User: The target is an acyl carrier protein phosphodiesterase from Colwelliaceae: MGDFTKGVNLASLPKPIMRGIENHRFVDKFTDNHPEVRALKPLLSDKRRRFYAIISDVVFDHFLVNHWQQFSAQSFTQFSQYSYRQLELSVDLMPEKMRYMVERMIAQDWLSSYADIANTGRAIDSISKRIRFDNHLAGAIVEVEQHYRQYEQVFLTFFPQLVIQVKKQNIEL

The starting nanobody is: QLQLVESGGGLVQAGGSMRLSCAASRNLNRYEVGWHRQAPGKQRELVAKIAGEDTDYADSVKGRFTISRDNTKNTVYLQMNSLKVEDTAVYYCAAENLLSPLAYWGQGTQVTVSS

Co-folded model of the target and the binder:
């Protein structure tokens, strides 16, 4: 499942909000307009540059898992188990295809698997396979690995700023 | 919730050209976007898809139709050339989030090709 944060949104998490980002309208806009995040786009080859938002969203989940302790007092295991429990409570409301995918995610602990860059690459490649025509998304992790430290530093700058803005937006709303 | 609004449909003579637009309520950077059509009494069929810069077309429209996107306007286009009477249908824009199994559909725009 390419939606690491689909069943877990920022509003459902406690104060140390550490989560995937792509499914919230505000979060996507903030991410796409962030100057340092935008500076990553030219690092991708021409054939993959238009997939930049998808690639960065998946790759940032990798860095979130690896740097989790900087953003949350709860262990990543405590977070992931809580998230899986919330998904389990909603499973019967899901379409059959989604329910099967969520059950596999929980059984295989997909949230923790993002810690390994190879699994992050497989997640990108799985998204490419769901685009049922020839495309250039698969293999993008190789290009990310060539600039791994730059992606990591951008994440570490960007994510604390995102957390602040999400808390500010929830208060105003 | 992504909202999609199609425009640009209407009546056109065979051999003519028409451009459809699909305006989205937010950017489509994370979406596969496609045009589908449904002729009276027939099943809805895929016409064209775009993800990133990669495109795919139904055999019946290859060489005549071009899908493109303008991310600054959150808009996807379908340029239809060399139109045939059999291209007459309601054309729908659809977007699927590539990071989740959620799909969104527009209301459709009528294209009528007269002989």
């Amino acid at each position: 499942m390419g939606d690491f944060t689909k069943g877990v949104n920022l509003a459902s998490l406690p104060k140390p909000i550490m989560r995937g980002i792509e499914n919230h309208r505000f979060v996507d806009k903030f991410t796409d307009n962030h100057p340092e995040v935008r500076a990553l786009k030219p690092l991708l080859s021409d054939k993959r540059r238009r997939f930049y938002a998808i690639i960065s969203d998946v790759v940032f989940d990798h860095f979130l898992v690896n740097h989790w302790q900087q953003f949350s007092a709860q262990s990543f295991t405590q977070f992931s188990q809580y998230s899986y429990r919330q998904l389990e409570l909603s499973v019967d409301l899901m379409p059959e295809k989604m329910r099967y995918m969520v059950e596999r995610m929980i059984a295989q602990d997909w949230l923790s698997s993002y810690a390994d860059i190879a699994n992050t690459g497989r997640a990108i490649d799985s998204i490419s396979k769901r685009i049922r025509f020839d495309n250039h998304l698969a293999g993008a992790i190789v290009e990310v690995e060539q600039h791994y430290r730059q992606y990591e530093q951008v994440f570490l700058t960007f994510f604390p700023q995102l957390v602040i803005q999400v808390k500010k937006q929830n208060i105003e709303l | 919730q992504l909202q999609l609004v199609e425009s640009g449909g209407g009546l056109v003579q065979a051999g003519g050209s028409m451009r459809l637009s699909c305006a989205a309520s937010r950017n489509l950077n994370r979406y596969e976007v496609g045009w589908h059509r449904q002729a009276p009494g027939k099943q809805r069929e895929l016409v064209a898809k775009i993800a990133g810069e990669d495109t795919d077309y139904a055999d019946s429209v290859k060489g005549r139709f071009t899908i493109s996107r303008d991310n600054t306007k959150n808009t996807v286009y379908l340029q239809m050339n060399s139109l045939k009477v059999e291209d007459t249908a309601v054309y729908y824009c659809a977007a699927e989030n590539l990071l989740s199994p959620l799909a969104y559909w527009g209301q459709g725009t009528q294209v009528t090709v007269s002989s």

How does it sit?

Expert: All structures and outcomes here are computed predictions, plausible but unconfirmed by measurement. Numbering is sequential along each chain, and mutations are always in the binder.

In CDR1, Arg30 forms salt bridges with target Asp28, Asp32 and Asp57. CDR2 lies against the target's loop from Phe133 to His136. In CDR3, Leu98 rests on target Ile54 and Ile131, and its backbone hydrogen-bonds to target Arg130.

User: What does S100P do?

Expert: Ser100, in CDR3, rests against target Asp3. The mutation is predicted to impair binding severely, and no reliable pose emerges. Proline may restrict the loop's backbone unfavorably.

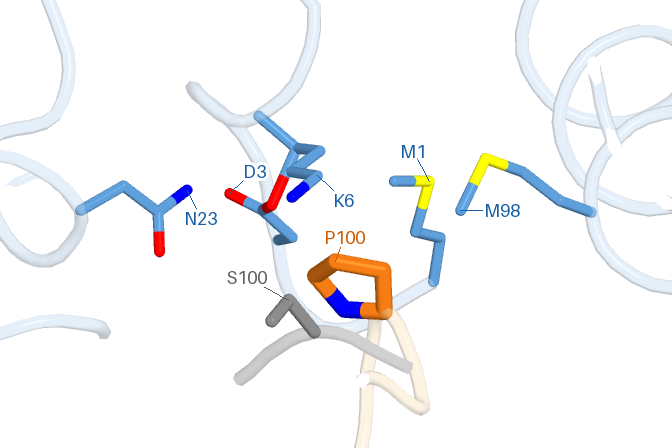
S100P laid onto the earlier pose, with the old side chain gray, the new one orange, and target residues, including Asp3, blue. Here and below, any dashes link polar atoms that lie close in one sampled model; the text goes by what most predictions agree on, which may be fewer bonds.

User: And N29L with R30Y?

Expert: In CDR1, Asn29 hydrogen-bonds to target Asp32 and touches target Ala53, while Arg30 pairs with the aspartates. This design is expected to be a far weaker binder, with no dependable placement. Losing the positive charge is a likely cause, though the mutations are not separated here.

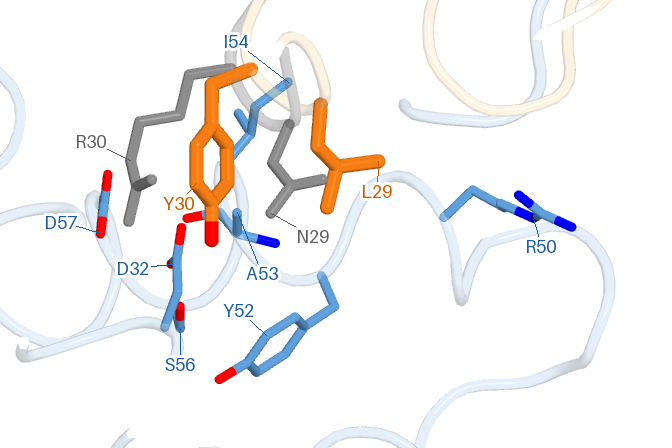
N29L and R30Y laid onto the earlier pose, with target Asp32, Ala53 and Asp57.

User: What about N97D?

Expert: Asn97, in CDR3, only grazes target Arg130. Aspartate is predicted to impair binding greatly, leaving the pose uncertain. That faint contact does not explain the loss.

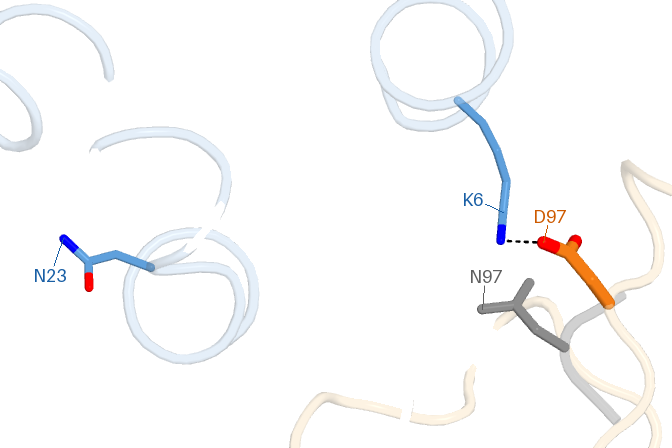
N97D with target Lys6 and Asn23.

User: How do R30M and L99Y fare?

Expert: Arg30 engages the acidic patch, and CDR3's Leu99 leans on target Asp57 within it. A much weaker binder is expected, without a trustworthy pose. Methionine cannot form salt bridges, and tyrosine's bulk may add to the cost.

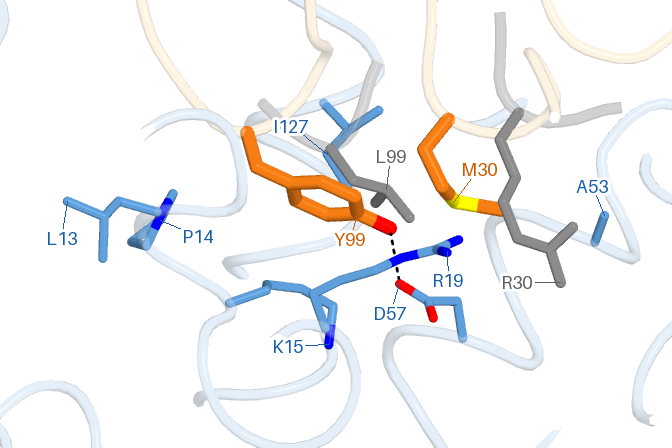
R30M and L99Y with target residues including Ala53, Asp57 and Ile127.

User: And D54G with L102P?

Expert: Asp54, in CDR2, touches target Asn135 and hydrogen-bonds to target His136; Leu102, in CDR3, has no steady partner. The pair is predicted to impair binding heavily, so the start remains the incumbent. No clear pose forms, perhaps because glycine gives up the hydrogen bonds or proline distorts CDR3.

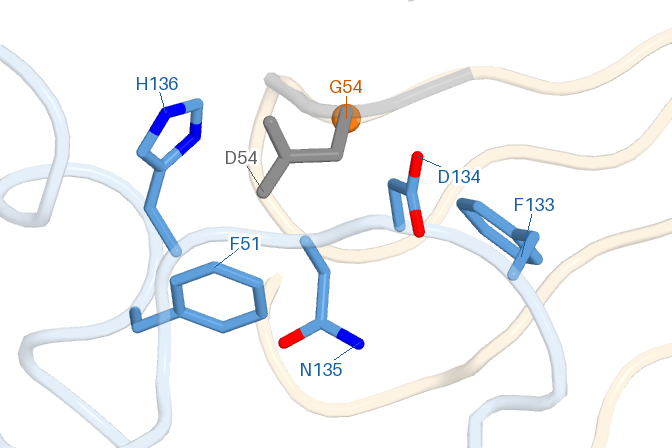
D54G laid onto the earlier pose, with target Asn135 and His136.

User: What does D56Y do?

Expert: Asp56, in CDR2, lies against target Phe133. Tyrosine is predicted to improve binding, and this design becomes the incumbent. The partner is unchanged, but an aromatic ring probably suits phenylalanine better than a carboxylate does.

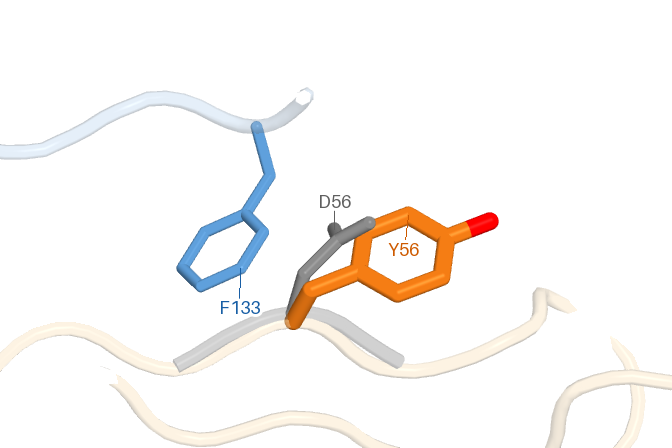
D56Y with target Phe133.

User: What about adding E32L and A103D?

Expert: Glu32, in CDR1, brushes target Ile131 and Phe133; Ala103, in CDR3, makes no lasting contact. This is expected to be a stronger binder, and both mutations carry forward. Leu32 settles against both hydrophobic residues, while Asp103 just reaches target Lys97. Replacing a charge beside a nonpolar surface plausibly helps, but neither mutation is tested alone.

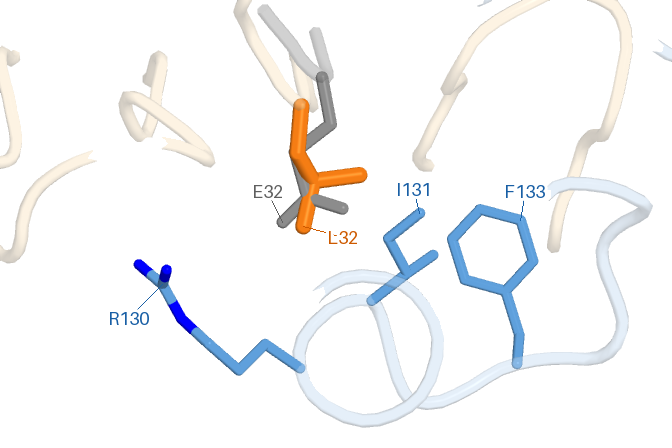
E32L with target Arg130, Ile131 and Phe133.

User: And I50M?

Expert: Ile50, in CDR2, has only glancing contact with target Phe133. Predicted binding is about the same, so the incumbent stays. Methionine makes equally little contact, which may be why.

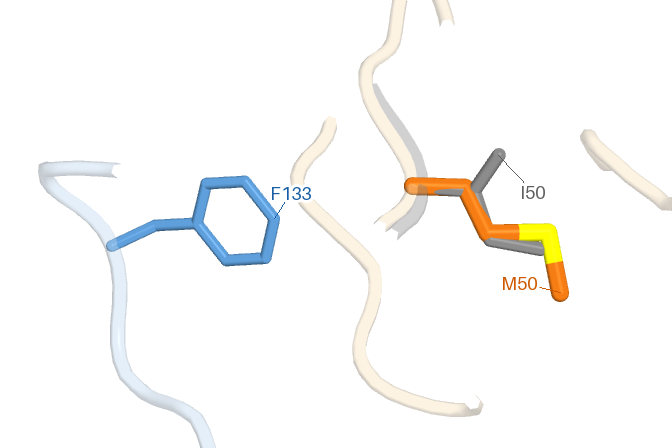
I50M with target Phe133.

User: What happens with N29L, L32M and P101Y together?

Expert: In the incumbent, Asn29 touches target Ala53, Leu32 meets target Ile131 and Phe133, and CDR3's Pro101 lies on target Lys97, Met98 and Met101. The combination is predicted to improve binding and becomes the incumbent.

Leu29 spreads across target Asp32, Tyr52 and Ala53, Met32 keeps leucine's partners, and Tyr101 trades target Met98 for Arg130. Broader packing may explain the gain, though no single mutation can be credited. Since Leu29 is accommodated here, R30Y looks the likelier problem in their earlier pairing.

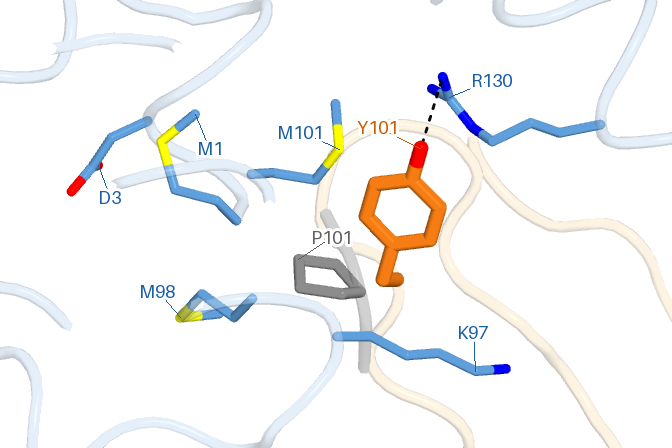
P101Y with target Lys97, Met98, Met101 and Arg130.

User: What if Y101P restores the proline?

Expert: Tyr101 contacts target Lys97, Met101 and Arg130. The reversal leaves predicted binding essentially unchanged, and the incumbent keeps tyrosine. Proline regains target Met98 and loses Arg130. This suggests that the preceding gain comes from binder position 29, 32 or both.

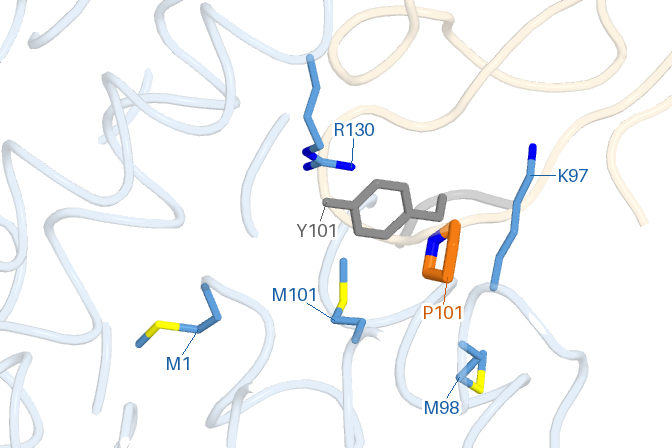
Y101P with target Lys97, Met98, Met101 and Arg130.

User: How about L29I with D54S?

Expert: Leu29 covers target Asp32, Tyr52 and Ala53, and Asp54 hydrogen-bonds to the backbone and side chain of target His136. The design is expected to be a weaker binder and is dropped. Ile29 retains only target Ala53, while Ser54 touches target Phe133 and Asn135 without those hydrogen bonds. Either loss could be responsible.

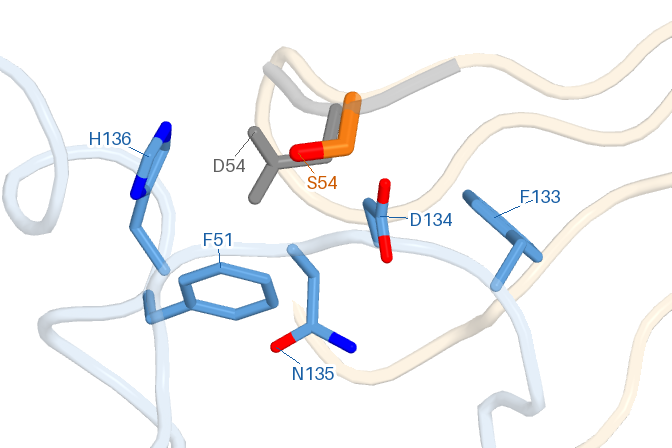
D54S with target Phe133, Asn135 and His136.

User: And Y101I?

Expert: Tyr101 again starts against target Lys97, Met101 and Arg130. A comparable binder is expected, so the incumbent holds. Isoleucine keeps those partners and adds target Met98. This surface seems to accept quite different shapes that offer nonpolar contact.

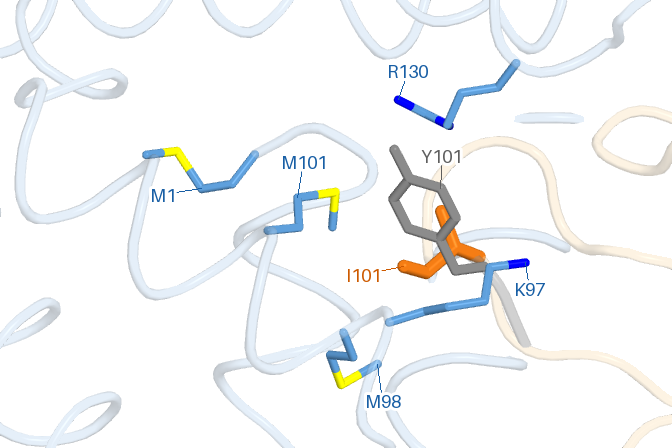
Y101I with target Lys97, Met98, Met101 and Arg130.

User: What does S100L do?

Expert: Ser100 now only skims target Met1 and Met98. Leucine is predicted neither to improve nor to impair binding appreciably, and is not kept. It reaches target His24 without evident benefit. Its tolerance hints that proline's earlier cost concerns the backbone more than the loss of serine.

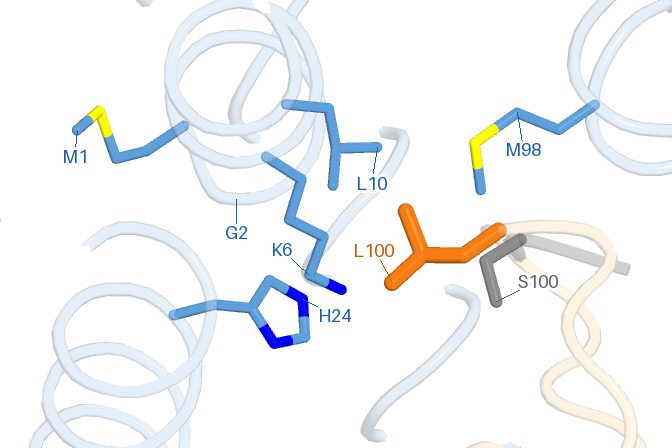
S100L with target Met1, His24 and Met98.

User: And R30L with S100E?

Expert: Arg30 bridges the aspartates and lies along target Ala53 and Ile54, though near the like-charged target Lys6; Ser100 makes little contact. These mutations are predicted to impair binding sharply, and no convincing pose remains. Leucine cannot replace the salt bridges, and glutamate may add repulsion from the acidic patch.

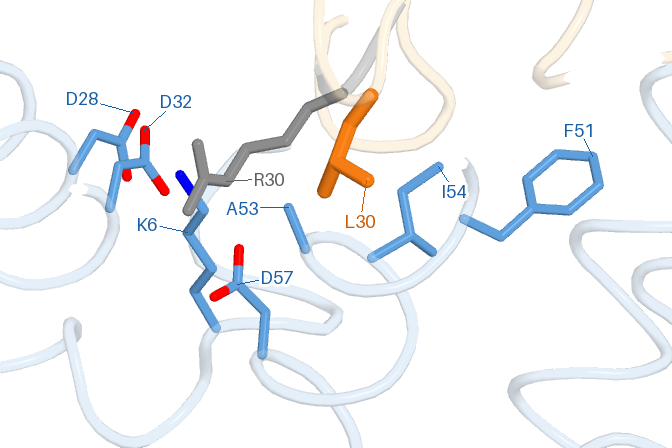
R30L laid onto the earlier pose, with target Asp28, Asp32 and Asp57.

User: What about L29T with L98I?

Expert: Leu29 sits on target Asp32, Tyr52 and Ala53, and Leu98 nestles among target Ile54, Ile127 and Ile131. This is expected to be a far weaker binder, so the incumbent stands.

Thr29 makes only faint contacts, and Ile98 loses target Ile131 while keeping its backbone hydrogen bond. Leu99 gains target Ile127, but Asn27 loses its hydrogen bond to target Asp32, Arg30 leaves target Ile54, and Met32 leaves target Phe133. One or both of these beta-branched side chains may shift how the nanobody sits.

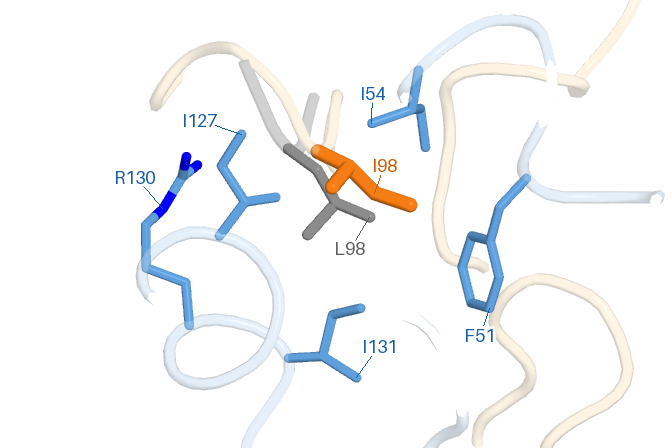
L98I with target Ile54, Ile127, Arg130 and Ile131.

User: Which design comes out best overall?

Expert: The one carrying N29L, E32M, D56Y, P101Y and A103D, which is expected to be a far stronger binder than the start and has a confidently modelled interface: QLQLVESGGGLVQAGGSMRLSCAASRNLLRYMVGWHRQAPGKQRELVAKIAGEDTYYADSVKGRFTISRDNTKNTVYLQMNSLKVEDTAVYYCAAENLLSYLDYWGQGTQVTVSS

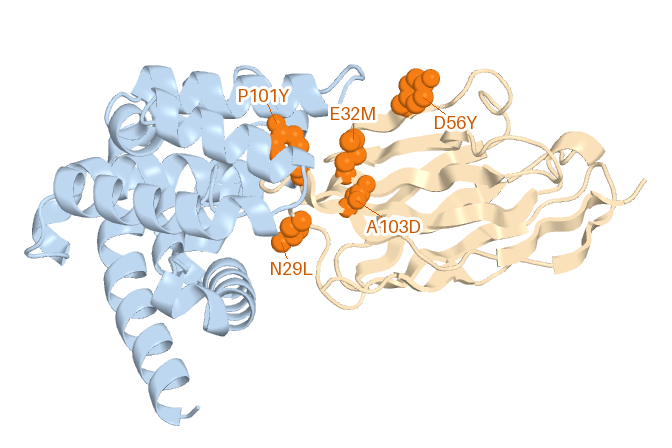
The final complex, with the target pale blue, the binder pale orange, and side chains that differ from the start as orange spheres.

User: What does this target want from a binder?

Expert: The predictions favor polar anchors alongside hydrophobic packing. Binder Arg30 meets the target's aspartates, Asn27 hydrogen-bonds to target Asp32, Glu53 pairs with target Arg50, and Asp54 hydrogen-bonds to target His136.

For packing, they favor Tyr56 on target Phe133, methionine or leucine at binder position 32 against target Ile131 and Phe133, Leu29 by target Tyr52, and Leu98 among the target's isoleucines. Binder position 101 accepts tyrosine, proline or isoleucine, and position 100 serine or leucine.

They disfavor Pro100 and Asp97 in the binder. Replacing its Arg30, Asp54 or Leu98, or putting isoleucine or threonine at position 29, also looks costly, although that evidence comes entirely from paired mutations.